Scientist: The target is acyl carrier protein from Gammaproteobacteria, and the binder is a nanobody.

Target sequence: MSTVNVSQILEAIENANLVADVTALDLDKPLRDQGIDSLDFSGVLFNVEEAFGIEIPDDDIDGIQTINQIVTYVNAKV

Starting nanobody sequence: EVQLVESGGGVVQPGGSLRLSCVASRIIFEYGLFAWYRQTPGNQRDWLATIDPGGSISYADSVKGRFTVSRDNAKNTVYLQMNSLRPEDTALYYCRDILSSYWGQGTLVTVSS

Here is the predicted structure of the unmutated complex.
Amino acid sequence: MSTVNVSQILEAIENANLVADVTALDLDKPLRDQGIDSLDFSGVLFNVEEAFGIEIPDDDIDGIQTINQIVTYVNAKV
Amino acid sequence: EVQLVESGGGVVQPGGSLRLSCVASRIIFEYGLFAWYRQTPGNQRDWLATIDPGGSISYADSVKGRFTVSRDNAKNTVYLQMNSLRPEDTALYYCRDILSSYWGQGTLVTVSS
Repeated sequence: MSTVNVSQILEAIENANLVADVTALDLDKPLRDQGIDSLDFSGVLFNVEEAFGIEIPDDDIDGIQTINQIVTYVNAKV
Repeated sequence: EVQLVESGGGVVQPGGSLRLSCVASRIIFEYGLFAWYRQTPGNQRDWLATIDPGGSISYADSVKGRFTVSRDNAKNTVYLQMNSLRPEDTALYYCRDILSSYWGQGTLVTVSS
């Protein structure tokens, strides 16, 4: 059984090339409060979808705001 | 079948407080990713806050400092404490379990003098 961890999520975010330094991100603070606008955030989630082979419906997007919430979401969907 | 039931809505004056409840049934509550939304007629639902299984909470800027989310796993309930209410907070308030994609039916909050 594989568990998706924070490092794998940060790698997917880093691969999107939308964030200058993924290691500076607070794991429990909304990404939009850390300099990632709504367009860039959509790009981050798109890259997460691609990296883990999942689909994130539009209805779910607004409720997933932090890196830890992304980790929780992806683990429930893989 | 899974159900989410919101309650606690009502009519309050500006500056007032309400506590909304969302009772979940037939899901594994402690693993849920719960969120509160609100909606006015003719508009999309606005996200307000999310509480994850670990207890981390995120708030929309429009409600930060005024609204507080909590969860009580023993009662299968998520709460939204709303303080310093304003007329623009008038809406139908929904809870949702994001991981299972279930919505409640909503509870109406009206803020008017």

Every structure and every outcome we discuss here is computed; none has been measured at the bench.

The first candidate carries D52S in CDR2 and R96M in CDR3. In the starting design, D52 sits close to the target's D28, two like charges. R96 forms a salt bridge with the target's D60, and it also hydrogen-bonds to the backbone of D59 and packs against that residue. How does the pair do?

Colleague: It scores far below the starting design, which stays the reference. The model finds no dependable placement for the complex, so there are no new contacts to read. D52S removes a repulsion, while R96M removes a positive charge that faces two acids. The loss of that charge is a plausible reason, but the pair can't be separated here.

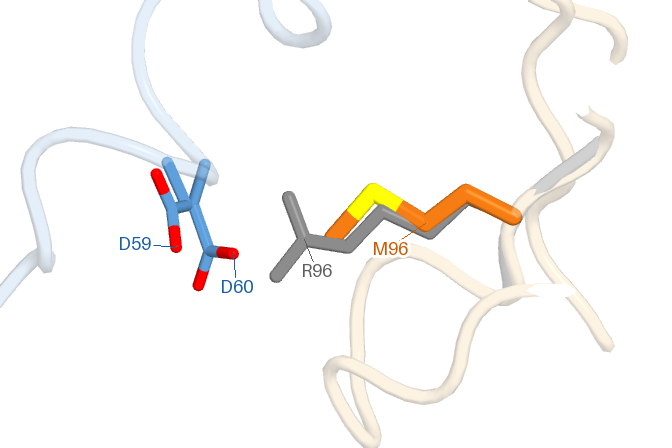
Close-up of R96M laid onto the earlier design's pose, with the old side chain in gray, the new one in orange and the target's D59 and D60 in blue. The close-ups each come from a single predicted structure, whose polar contacts are dashed; the text goes by what most predictions agree on, which may be fewer bonds.

Scientist: Next is I98M, alone, also in CDR3. The isoleucine packs against the target's D60, G63 and Y73. What does methionine do there?

Colleague: This candidate scores above the starting design and becomes the reference. M98 keeps all three neighbours, adds I64, and gains a hydrogen bond from its own backbone to K77. Elsewhere, Y37 now bonds to the backbone of D59, S101 bonds to K77, and W103 packs on D59, while W47 loses R32 and T50 loses its packing on G63. Probably the longer, flexible methionine reaches more of this greasy patch.

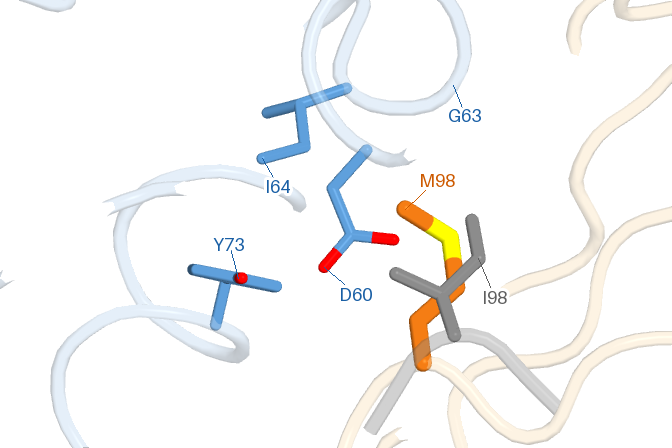
Close-up of I98M with the target's D60, G63, I64 and Y73.

Scientist: With M98 in the reference, would something bigger do more? This candidate has M98W, together with P53T in CDR2. P53 packs on the target's T72.

Colleague: It scores far below the reference, and the pose is too uncertain to give contacts. Tryptophan is much bulkier and more rigid than methionine, so it may not fit the space M98 occupies. P53T changes at the same time, though, so the blame can't be assigned. M98 and P53 both stay.

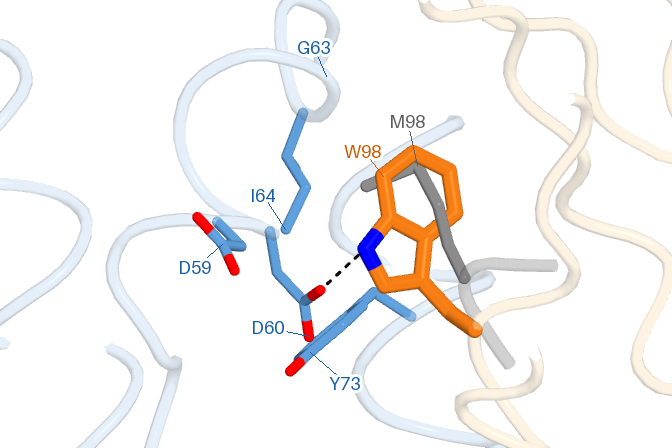
Close-up of M98W with the target's D59, D60, G63, I64 and Y73.

Scientist: The next candidate trims two positions: L33G in CDR1 and T50V in CDR2. L33 packs on the target's Q69 and Y73, and the side chain of T50 hydrogen-bonds to the backbone of G63.

Colleague: Far below the reference again, with no trustworthy pose. Glycine has no side chain to pack on Q69 and Y73, and valine can't make threonine's hydrogen bond. Either loss could matter, and this candidate doesn't say which does.

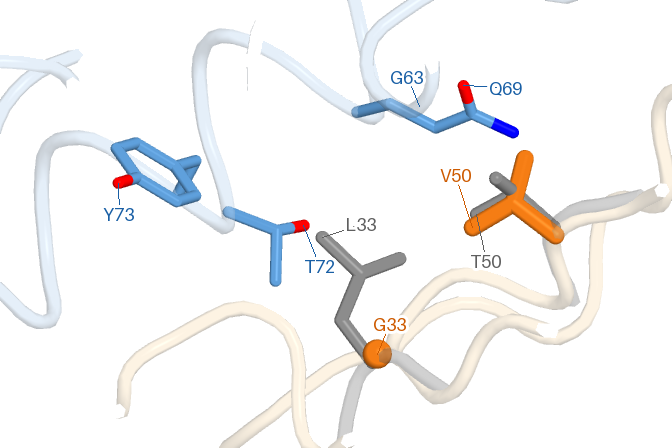
Close-up of T50V and L33G laid onto the earlier design's pose, with the target's G63, Q69, T72 and Y73.

Scientist: Now S58D in CDR2 with R96I in CDR3. S58 packs on the target's Q65, and R96 holds its salt bridge with D60.

Colleague: That one scores below the reference, though the complex still has a readable pose. D58 keeps Q65 and adds a hydrogen bond to Q69. I96 makes no steady contact, so the salt bridge is gone. The backbone bond from M98 to K77 also disappears, despite new hydrogen bonds from Y37, D52 and S101. Both substitutions make the binder more negative against an acidic surface, which probably hurts, but their shares are unknown.

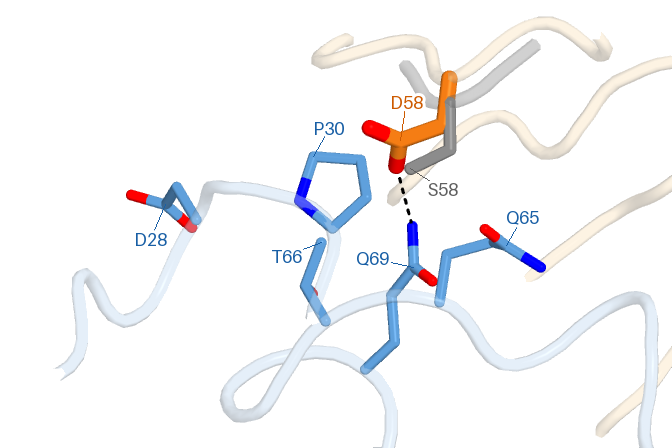
Close-up of S58D with the target's D28, P30, Q65, T66 and Q69.

Scientist: L99I is a subtle substitution at the tip of CDR3. L99 packs on the target's T72 and A76, and its backbone bonds to K77. Does the shape of the side chain matter?

Colleague: Hardly, according to the predictions. The candidate scores level with the reference, which is kept. I99 still packs on A76 and keeps the backbone bond to K77, but loses T72. The two side chains are equally greasy and equal in size, which likely explains the small effect.

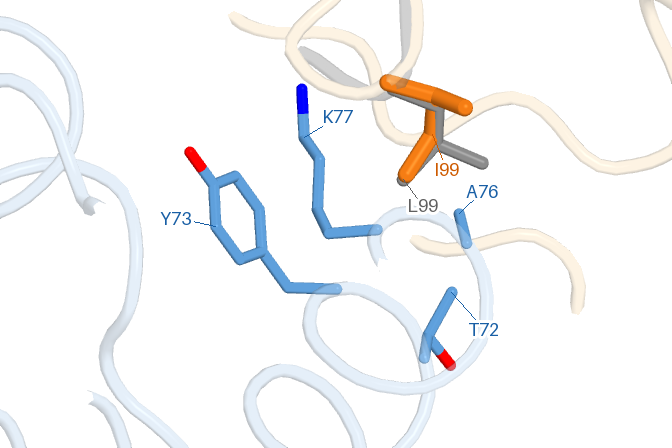
Close-up of L99I with the target's T72, Y73, A76 and K77.

Scientist: S101 in CDR3 hydrogen-bonds to the target's K77. S101D would put an acid opposite a lysine. Does that turn into a salt bridge?

Colleague: It doesn't, and the candidate scores below the reference. D101 has no steady contact with the target. M98 loses both Y73 and its backbone bond to K77, and W103 comes away from D59; the one gain is a salt bridge from K64 to D33. A likely reason is that another negative charge sits poorly near the target's acids, D60 among them.

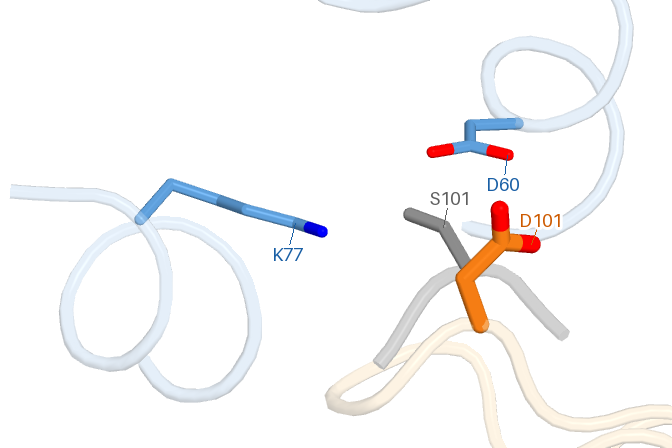
Close-up of S101D with the target's D60 and K77.

Scientist: Back to position 99, this time with an aromatic: L99F. The leucine still packs on T72 and A76 and bonds to K77 through its backbone.

Colleague: Phenylalanine scores far below the reference, and the model no longer settles on a pose. Isoleucine is tolerated here and phenylalanine is not, so the bulk of the flat ring is the likelier problem, since both are greasy.

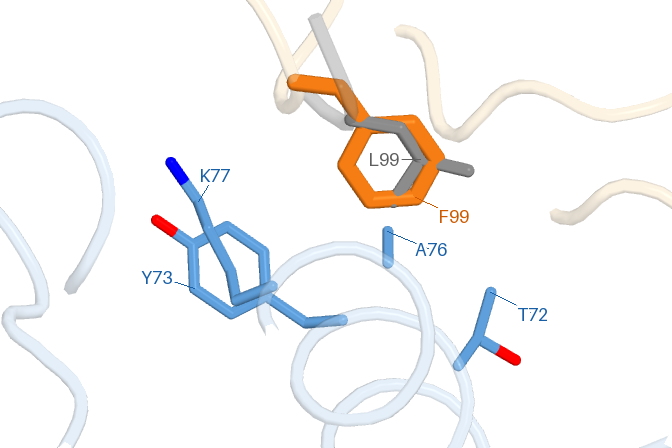
Close-up of L99F with the target's T72, Y73, A76 and K77.

Scientist: The next candidate makes CDR2 greasier in two places, T50I and S56L. T50 hydrogen-bonds to the backbone of the target's G63, and S56 only grazes D28 and Q69.

Colleague: It scores above the reference and replaces it, so I50 and L56 carry forward. I50 gives up the hydrogen bond for light contact with G63, I64, Q65 and Q69. L56 packs on D28, W47 regains R32, and D52 is no longer crowded against D28. Added greasy surface may outweigh the lost bond, but the two substitutions share the credit.

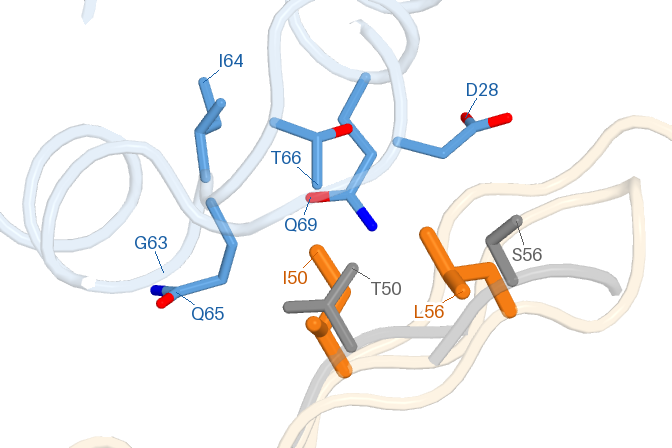
Close-up of T50I and S56L with the target's D28, G63, I64, Q65, T66 and Q69.

Scientist: Does the same idea extend to position 58? This candidate pairs S58I with S101G. S58 packs on the target's Q65, and S101 bonds to K77.

Colleague: The pair scores far below the reference, without a reliable pose. Glycine can't make the side-chain hydrogen bond to K77, which is one possible cause. Whether S58I contributes can't be told from this candidate.

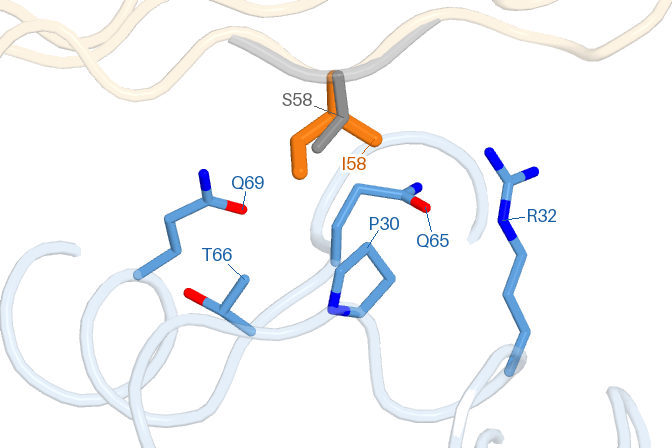
Close-up of S58I laid onto the earlier design's pose, with the target's P30, R32, Q65, T66 and Q69.

Scientist: L33E in CDR1 comes with L56H in CDR2. L33 lies lightly against the target's Q69 and Y73, and L56 packs on D28.

Colleague: Far below the reference, and again no pose to trust. L33E puts a negative charge where a greasy side chain met an aromatic ring, a poor exchange on an acidic target. L56H is polar too, so the damage may come from either or both.

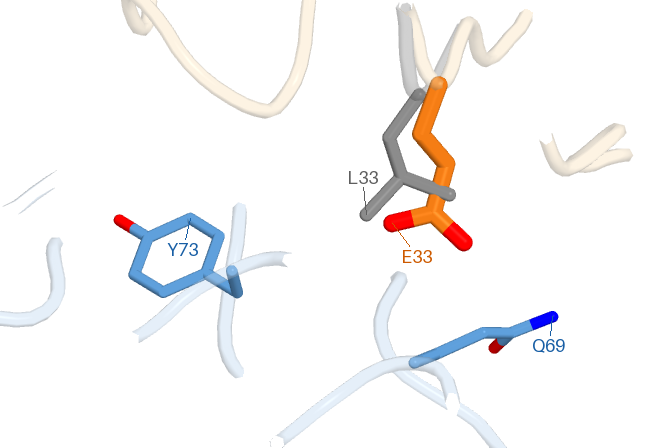
Close-up of L33E laid onto the earlier design's pose, with the target's Q69 and Y73.

Scientist: I50Q is on its own. I50 touches G63, I64, Q65 and Q69 only lightly, so is there room for a polar side chain?

Colleague: Not in the predictions: this single substitution scores far below the reference, and the pose is lost. Glutamine is close to isoleucine in size but polar, so the lost greasy character is the probable reason. The light contacts alone wouldn't have suggested so large a drop.

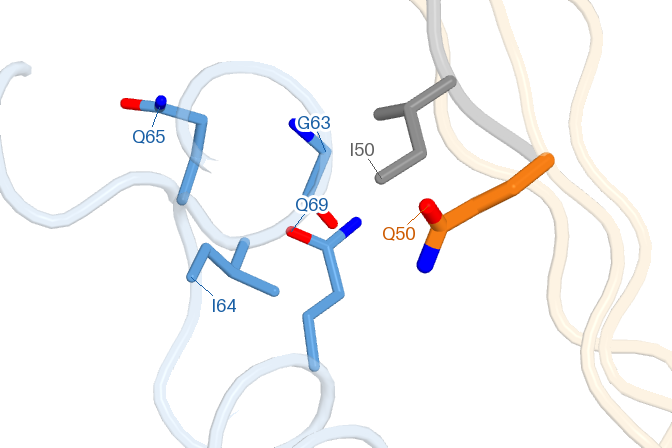
Close-up of I50Q with the target's G63, I64, Q65 and Q69.

Scientist: R96M returns, now by itself. R96 still has its salt bridge with the target's D60.

Colleague: On its own it scores far below the reference. M96 only brushes D60, P53 lets go of T72, and D52 is back beside D28, like charge to like. Methionine has similar length but no charge, so the missing salt bridge is the likely reason.

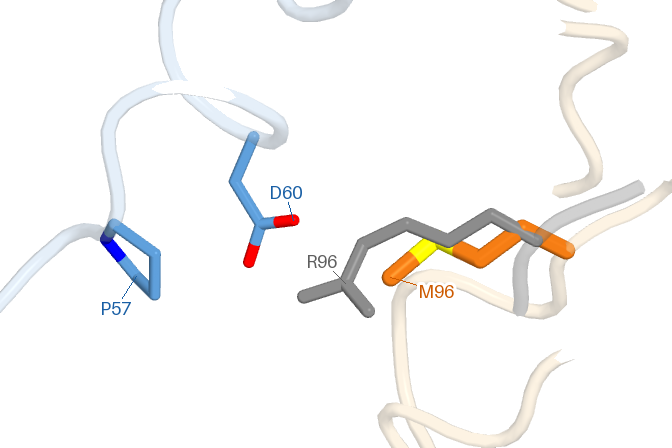
Close-up of R96M with the target's P57 and D60.

Scientist: What about an aromatic at 96? This candidate has R96Y with P53N, where P53 packs on T72.

Colleague: It lands far below the reference, with no dependable pose. Tyrosine is neutral and can't replace the salt bridge to D60, in keeping with R96M. P53N may add to the loss, but it isn't tested alone.

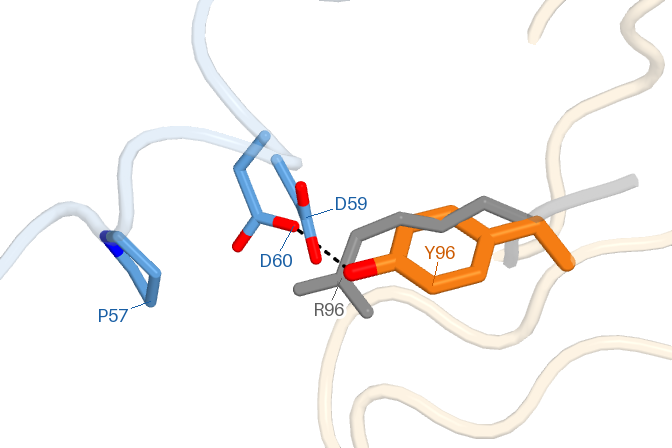
Close-up of R96Y with the target's P57, D59 and D60.

Scientist: Next, L33M in CDR1 with I57A in CDR2. L33 lies lightly on Q69 and Y73, while I57 makes no steady contact with the target.

Colleague: This candidate scores above the reference and takes its place. M33 now packs properly on Q69 and Y73, and A57 is as uninvolved as I57 was. W47 loses R32 and D52 loses Q69. Methionine's longer, flexible side chain may explain the better packing, though I57A could still act indirectly.

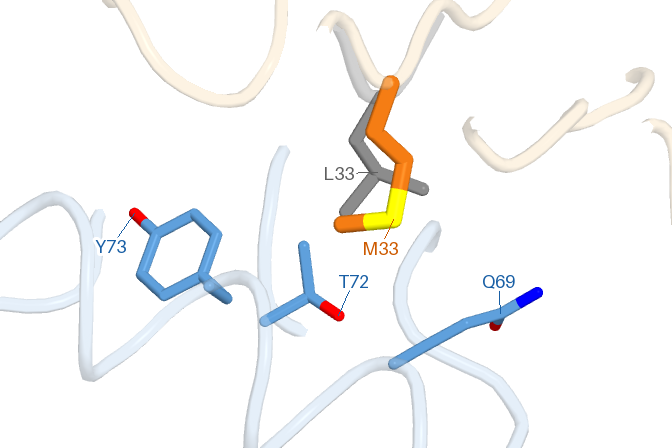
Close-up of L33M with the target's Q69, T72 and Y73.

Scientist: That leaves S58I to be tried without S101G. S58 packs on Q65 in the new reference.

Colleague: Alone, it scores about even with the reference, so S58 stays. I58 keeps Q65 and adds P30, and the contacts don't explain why that brings no gain. It does make S101G the likelier culprit in the earlier pair, although the reference has changed since.

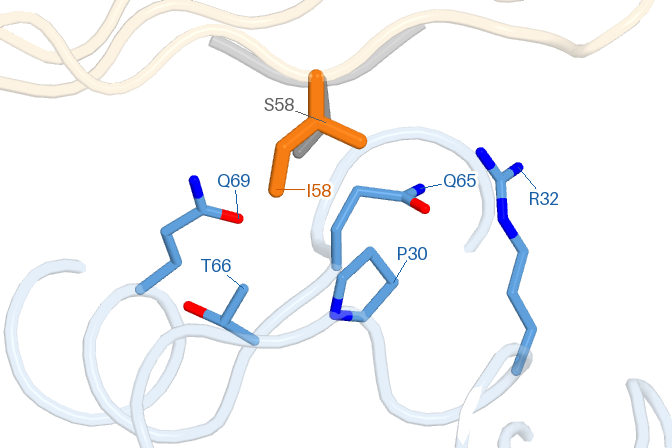
Close-up of S58I with the target's P30, R32, Q65, T66 and Q69.

Scientist: Now I50V with D52N, both in CDR2. I50 packs on the target's Q69, and D52 barely reaches the same residue.

Colleague: The pair scores far below the reference, and its pose can't be trusted. Valine is greasy but smaller, and asparagine drops a charge. Neither change looks drastic, and the contacts don't show which one matters.

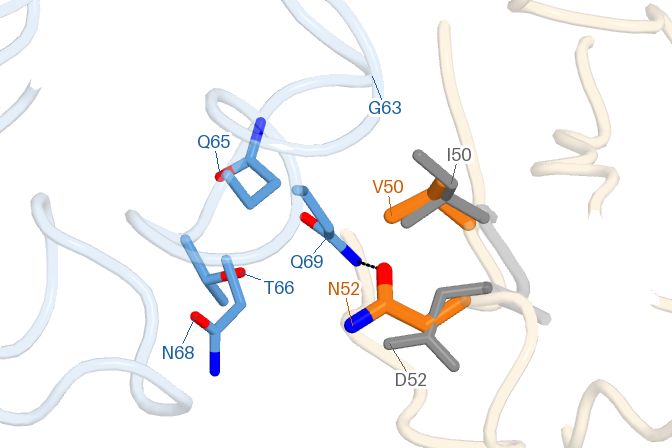
Close-up of I50V and D52N with the target's G63, Q65, T66, N68 and Q69.

Scientist: So which design finishes on top?

Colleague: The one with I98M, T50I, S56L, L33M and I57A. It scores far above the starting design, and its predicted interface is held with moderate confidence.

Final sequence: EVQLVESGGGVVQPGGSLRLSCVASRIIFEYGMFAWYRQTPGNQRDWLAIIDPGGLASYADSVKGRFTVSRDNAKNTVYLQMNSLRPEDTALYYCRDMLSSYWGQGTLVTVSS

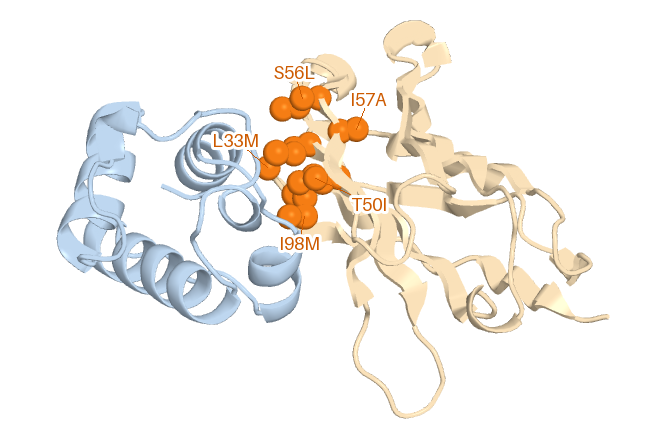
The whole final complex, with the target in pale blue, the binder in pale orange and the side chains that differ from the start as orange spheres.

Scientist: What does this target want from a binder?

Colleague: The predictions favor a greasy, flexible centre with a positive charge beside it. Position 98 does best with methionine, over D60 and G63. Position 99 takes leucine or isoleucine against the 72 to 76 stretch, but not phenylalanine. Position 33 seems to want methionine against Q69 and Y73, and position 50 isoleucine, where glutamine alone is costly.

Position 96 should keep its arginine for D60: every replacement tried there scores lower, including methionine alone. Serine at 101 suits K77, and aspartate there is worse. L56, packed on D28, arrives together with I50, so its own value is less certain. Position 58 is tolerant, with serine and isoleucine about equal.

What to avoid is extra negative charge facing this acidic surface, and large rigid rings in CDR3, though the tryptophan result at 98 is clouded by its partner. P53 and D52 change only in company, so their roles stay open.